# A minibinder against an enterobacterial sulfatase-like hydrolase/transferase

The target is a sulfatase-like hydrolase/transferase from Enterobacteriaceae, possibly a single domain of it. The site comprises two stretches of β-strand and the neighbouring helices and loops.

Target sequence: HQEGVLDIIQRAGINVLWNDNDGGCKGACDRVPHQNVTALNLPGQCINGECYDEVLFHGLEEYINNLQGDGVIVLHTIGSHGPTYYNRYPPQFRKFTPTCDTNEIQTCSKEQLVNTYDNTLVYVDYIVDKAINLLKEHQEKFNTSLVY

Starting binder, 73 residues: QLVLDKDSLLLLISLAKKVKVENDPDKPGSLKITLEDKKGKKKEFSVSLKGIKGYYVYNFINGKETKEYFEVN

Predicted complex (target, then binder):
Amino acid sequence: HQEGVLDIIQRAGINVLWNDNDGGCKGACDRVPHQNVTALNLPGQCINGECYDEVLFHGLEEYINNLQGDGVIVLHTIGSHGPTYYNRYPPQFRKFTPTCDTNEIQTCSKEQLVNTYDNTLVYVDYIVDKAINLLKEHQEKFNTSLVY
Amino acid sequence: QLVLDKDSLLLLISLAKKVKVENDPDKPGSLKITLEDKKGKKKEFSVSLKGIKGYYVYNFINGKETKEYFEVN
């Protein structure tokens, strides 16, 4: 009988969706609609089973357009998780160089580590901005909110 | 309770008139969720956040855009 916040929201008749890019929801989404976006195998979005967070937005525009009633969407990003920090962002977000391009981070200089982590933050900012723009596109139909 | 990881981000998106998510003014660092159940009754509850220093609430309500930062603790 352990109900989480998403279960309560769903029981009230509000649609819930959890899109996951970070190994699961630790039980928080077990009884609501959810998916692991790495399983979509989108071309050019994944390296060695790790995907860029932009994959979380796949299909969301159509989901929102077809939404019957109100909705709550959770995007569980991989964000700035290591040790493969260099896989968190695509090449156009490699703004600070030199970078640490190996999972053996102890072989990298402090400069390389800081730059690589800062590049992950640039990409996270882009992901947040993408979420904001998604909400702007639907503000005529919905009052929209983002908590991050 | 939602647990947030500083290196990993949860984006909680609300597209609704029957649910509202905002900072809880009576419990600093908590979210207040207001919802209308299937019987039309409005309910409020507070959701405690853990593992983060703070969070942003970004709203588009009646064409007005607001963004506010709230500290947890």

All structures and effects on binding described here are computed, not measured. Each mutant is made from the running best and compared with it.

At the start, the binder's second strand pairs with target strands on both sides, around Leu75 and Val147. Its sixth strand runs along target Thr144 to Tyr148.

## The paired strands and flanking helices

L11R changes a second-strand leucine that pairs with target Leu75 and rests against Leu75, Thr77, Leu146 and Tyr148. The mutant is predicted to be tolerated, and the starting design stays the running best. Arginine keeps only the backbone bond and packing with Leu75, which suggests that the other contacts matter little in this arrangement.

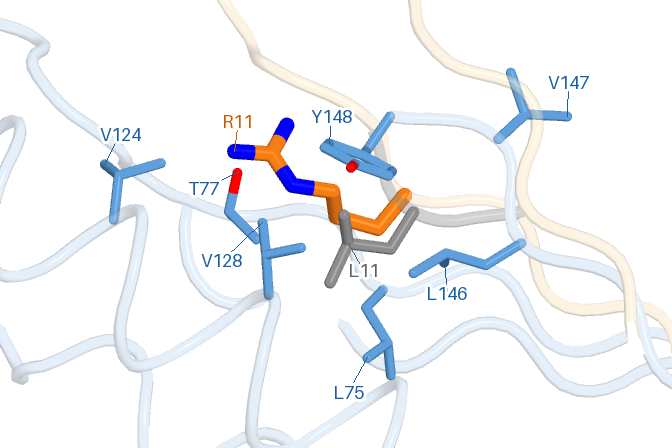
L11R near target Leu75, Thr77, Leu146 and Tyr148, with the old side chain gray, the new one orange and target residues blue. Dashes in these pictures mark polar contacts in a single prediction; the text follows the consensus of the predictions, so the two can differ.

L35I alters a fourth-strand leucine lying against Ile9 and Ala12 of a target helix. This change is predicted to be damaging. The complex cannot be modelled with confidence, so the new contacts and the cause remain uncertain.

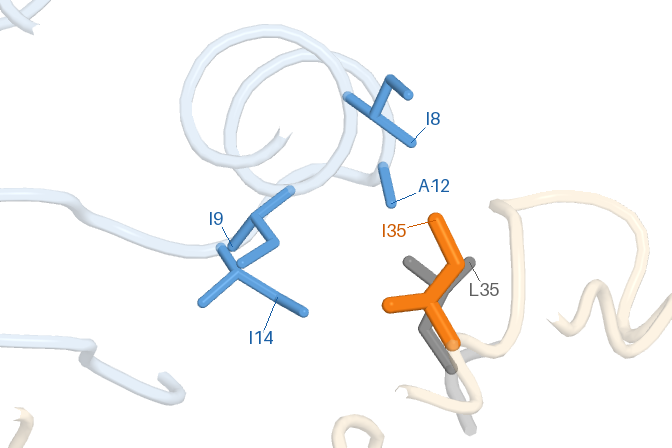
L35I beside target Ile8, Ile9, Ala12 and Ile14.

In the second strand, I13L replaces an isoleucine that pairs with target Ile73 and touches Ile73, Leu75 and Leu135. The prediction is that it is tolerated, with no gain to carry forward. Leucine retains the backbone bond and trades packing against Ile73 for Leu146, so either shape seems to suit this hydrophobic patch.

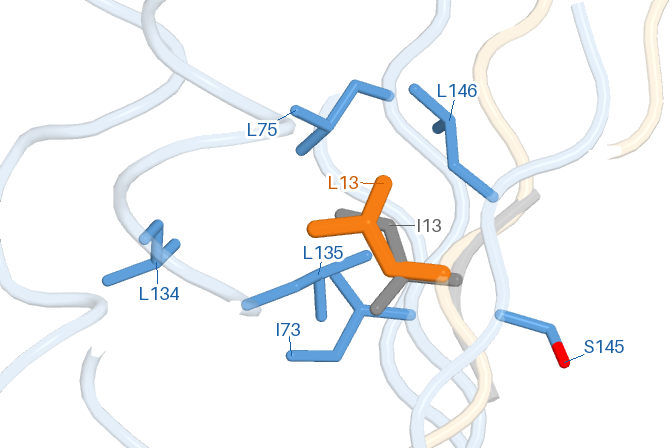
I13L among target Ile73, Leu75, Leu135 and Leu146.

L11M returns to the leucine against target Leu75, Thr77, Leu146 and Tyr148. It is predicted to be neutral and is not kept. Methionine holds Leu75 and Leu146 and reaches Val128 and Ala131 on a target helix. As with arginine, the preserved backbone bond may count for more than the side chain.

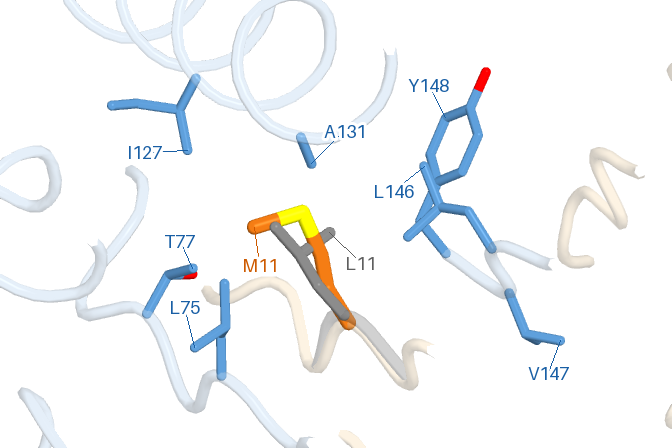
L11M with target Leu75, Ala131, Leu146 and Tyr148.

F60S removes a sixth-strand ring that covers target Ile132, Leu135, Lys136 and Gln139, while its backbone pairs with Thr144. The mutant is predicted to be tolerated, leaving the running best unchanged. Serine keeps the pairing and hydrogen-bonds to Gln139. Binder Leu15 and Tyr58 now touch target Leu135, perhaps making up for the ring.

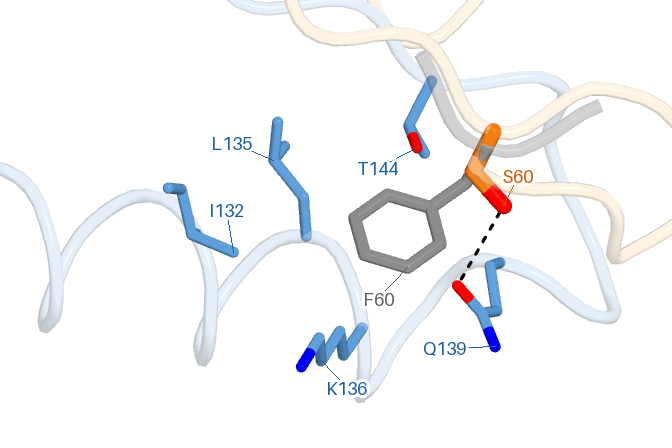
F60S facing target Ile132, Leu135, Lys136 and Gln139.

## The amino-terminal segment and second strand

D7N takes the charge off a loop aspartate whose backbone bonds to target Ser80. It is predicted to be strongly advantageous and becomes the running best. The binder shifts: Asn7 now makes backbone bonds with target Thr77, and binder Leu9 pairs with target Leu75, as Leu11 did before. The second strand has thus slid by two residues, and binder Leu2 and Leu4 gain contacts with target Leu6 and Trp18, respectively. A neutral amide probably sits more easily than a carboxylate near target Asp22, permitting this register.

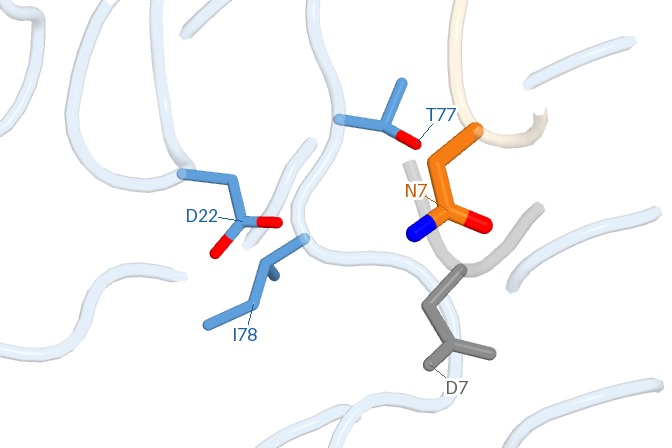
D7N near target Asp22, Thr77 and Ile78, with the old binder overlaid on the new pose.

L4S puts a small polar residue in place of the first-strand leucine touching target Trp18 and Val74. The predicted effect is severely damaging. Serine makes no lasting contact, the binder moves, and its Asn7 leaves target Thr77 for Ser80 and His81. The leucine probably helps anchor the new register.

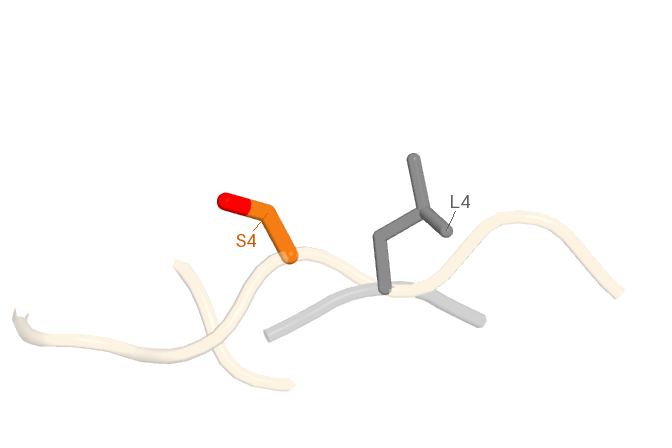
L4S, with the old binder overlaid on the new pose and no target residue near enough to draw.

S14P changes a second-strand serine whose backbone now pairs with target Asn143. This is predicted to be highly damaging. Proline touches Asn143 but loses the bond, probably because it has no amide hydrogen to donate to the sheet.

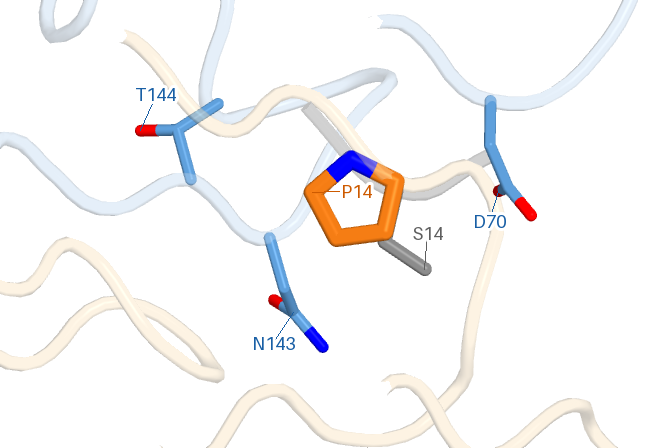
S14P beside target Asp70, Asn143 and Thr144.

L9Q replaces the second-strand leucine that pairs with target Leu75 and nestles against Leu75, Thr77 and Tyr148. It is predicted to be very damaging. Gln9 bonds to Thr77 instead, and binder Leu11 pairs with Leu75 again, as in the starting register. A polar side chain apparently cannot hold the new alignment at this largely nonpolar spot.

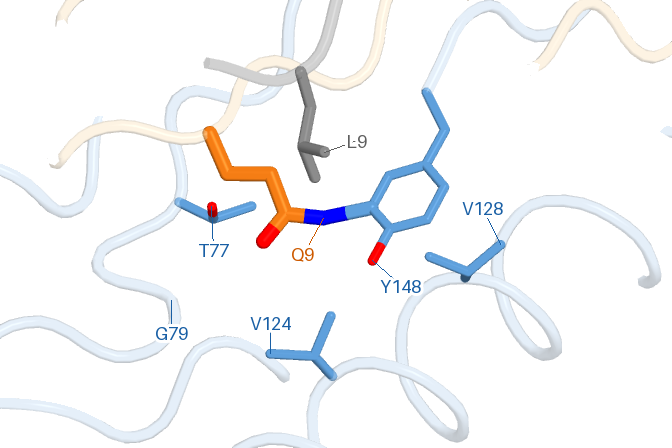
L9Q near target Thr77, Val128 and Tyr148, with the old binder overlaid on the new pose.

## The fourth and sixth strands

I33M changes a fourth-strand isoleucine with no persistent target contact. The mutant is predicted to be strongly damaging. Methionine only grazes target Val72, yet the binder slips toward its starting register, with Asn7 bonding to target Ser80. Local contacts do not explain this, though isoleucine may support the binder's own fold.

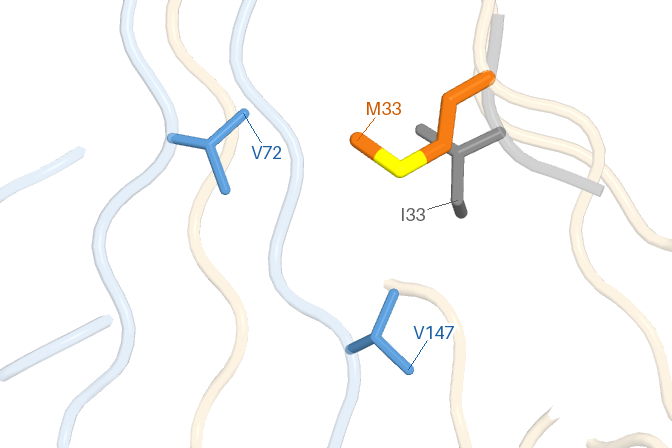
I33M near target Val72 and Val147.

Y58R replaces a sixth-strand tyrosine that leans on target Ile132 and pairs with Leu146. A severely damaging effect is predicted. Arginine keeps the pairing but leaves Ile132 to touch and hydrogen-bond with target Tyr148, and the binder shifts. A flexible, charged chain seems a poor substitute for a ring on this hydrophobic surface.

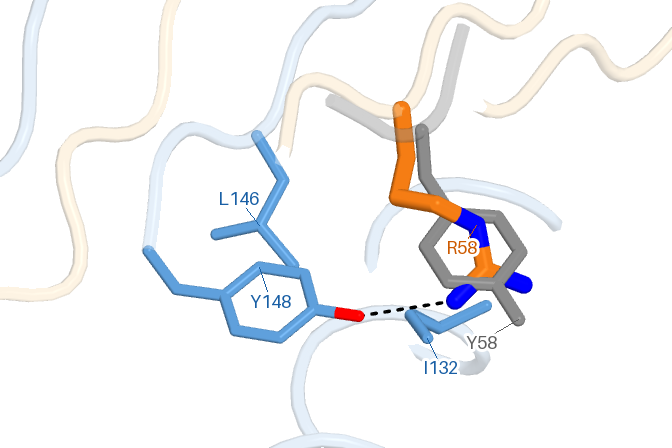
Y58R with target Ile132, Leu146 and Tyr148.

F60L shrinks the ring that, in the running best, covers target Ile132, Leu135 and Lys136 and whose backbone pairs with Thr144. The change is predicted to be highly damaging. Leucine keeps the pairing and touches Lys136 and Gln139, but loses both hydrophobic partners. Serine is tolerated here in the starting design, so the ring may matter more after the register shift, although the two substitutions are not compared in the same background.

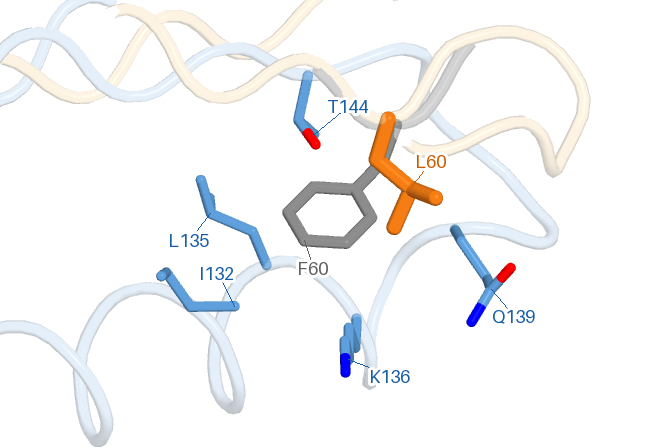
F60L facing target Ile132, Leu135, Lys136 and Gln139.

## The loops and adjoining strands

D5Y replaces a loop aspartate that touches target His76 and lies close to the like charge of Asp22. It is predicted to be very damaging. Tyrosine contacts target Lys26 instead, and binder Leu4 loses target Trp18. The bulky ring may dislodge this segment, outweighing any relief of repulsion.

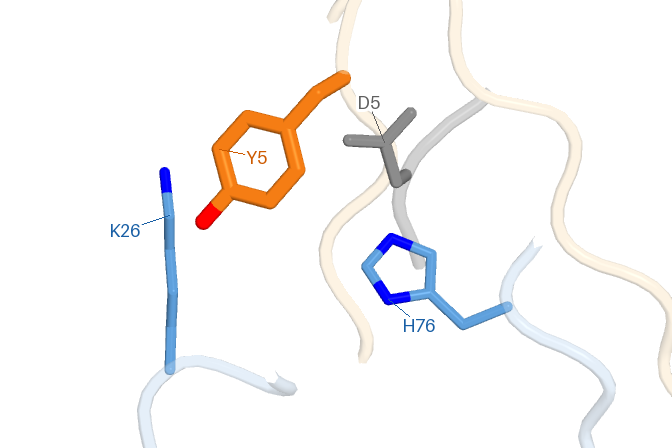
D5Y with target Lys26 and His76.

L10M changes a second-strand leucine that both pairs with and rests on target Val147. The prediction is strongly damaging. Methionine keeps those contacts and adds target Val72, so its own contacts do not explain the result. Elsewhere, binder Leu4 loses target Trp18 and binder Leu49 loses target Tyr148.

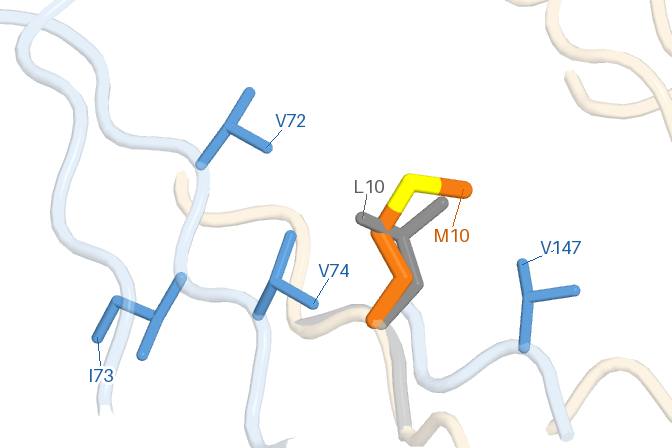
L10M among target Val72, Val74 and Val147.

Y58E revisits the tyrosine that touches target Ile132 and pairs with Leu146. This mutant is predicted to be damaging. Glutamate retains both contacts and hydrogen-bonds to target Tyr148. Since arginine forms a bond to Tyr148 too, that bond apparently cannot make up for exchanging the ring for a charge of either sign.

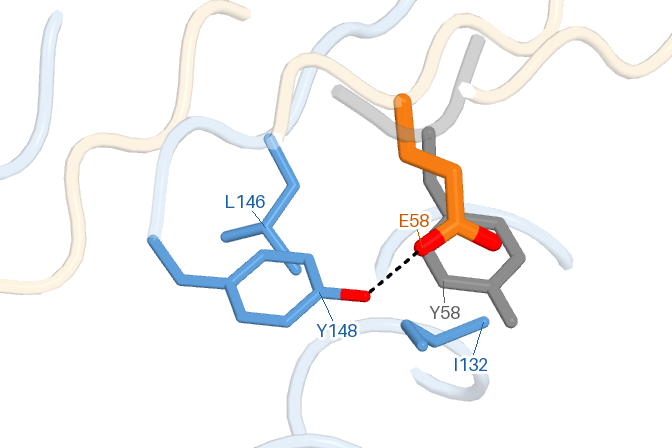
Y58E with target Ile132, Leu146 and Tyr148.

K17P changes a loop lysine whose backbone bonds to target Asn143. It is predicted to be advantageous and joins D7N in the running best. Proline keeps that bond, and the contacts offer no clear reason for the gain. Its ring may stiffen the loop in a shape suited to the site.

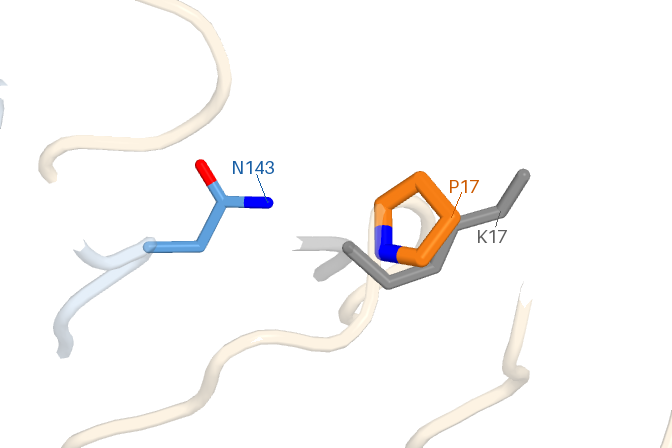
K17P beside target Asn143.

V21Q replaces a third-strand valine that only brushes target Ser145 and Val147. It is predicted to be severely damaging. Glutamine hydrogen-bonds to Ser145, but the binder shifts, and its Leu9 takes over target Thr77 from Asn7. The compact, strand-favoring valine may help maintain the register.

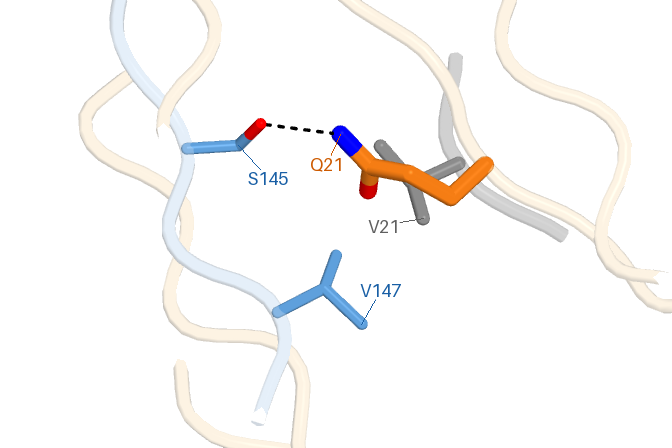
V21Q near target Ser145 and Val147.

N59H changes a sixth-strand asparagine that hydrogen-bonds to target Ser145. A damaging effect is predicted. Histidine keeps the bond, while binder Leu15 and Val19 lose target Lys141 and Asn143, respectively. The larger ring may unsettle nearby packing.

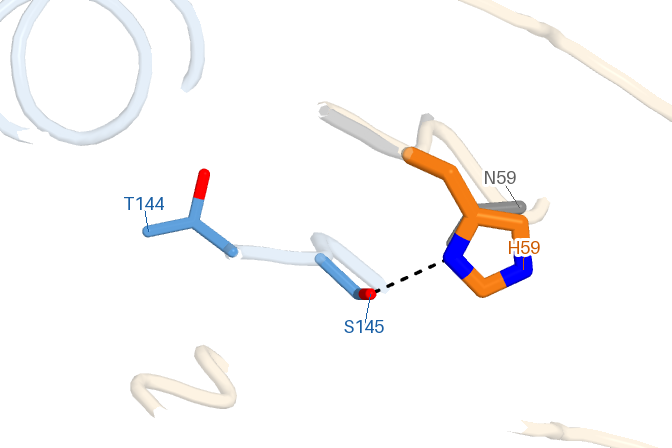
N59H beside target Thr144 and Ser145.

## The whole interface

The best design carries D7N and K17P. It has a confidently modelled interface and is predicted to bind far better than the starting design.

Final sequence: QLVLDKNSLLLLISLAPKVKVENDPDKPGSLKITLEDKKGKKKEFSVSLKGIKGYYVYNFINGKETKEYFEVN

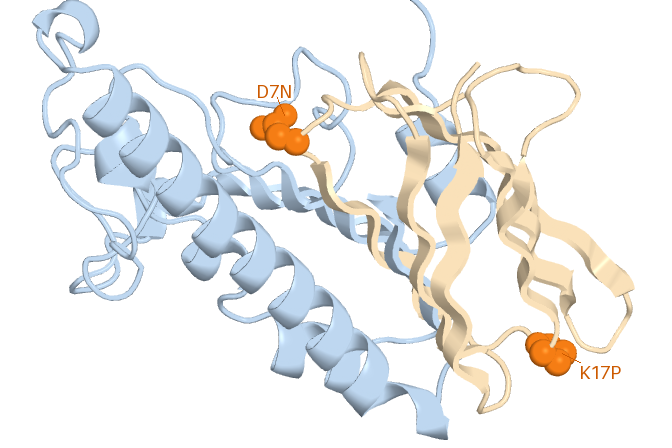
The final complex, with the target pale blue, the binder pale orange and side chains that differ from the start as orange spheres.

The predictions favor a binder that extends the target's sheet in a particular register. Binder Leu9, Leu11 and Ile13 pair with target Leu75, Ile73 and Gly71, while binder Leu10, Leu12 and Ser14 pair with target Val147, Ser145 and Asn143. Neutral Asn7 near target Asp22 and leucines at binder positions 4 and 9 appear to hold this alignment, and position 10 prefers leucine to methionine.

In the sixth strand, the predictions favor aromatic rings at 58 and 60 against the target helix bearing Ile132 and Leu135, with asparagine at 59 beside target Ser145. They also favor keeping binder Asp5, Val21, Ile33 and, less certainly, Leu35. Proline suits loop position 17 but not strand position 14. In this register, the changes to avoid are those that break backbone pairing, put bulk at position 5, or swap a hydrophobic side chain for a polar one, even when that adds a hydrogen bond.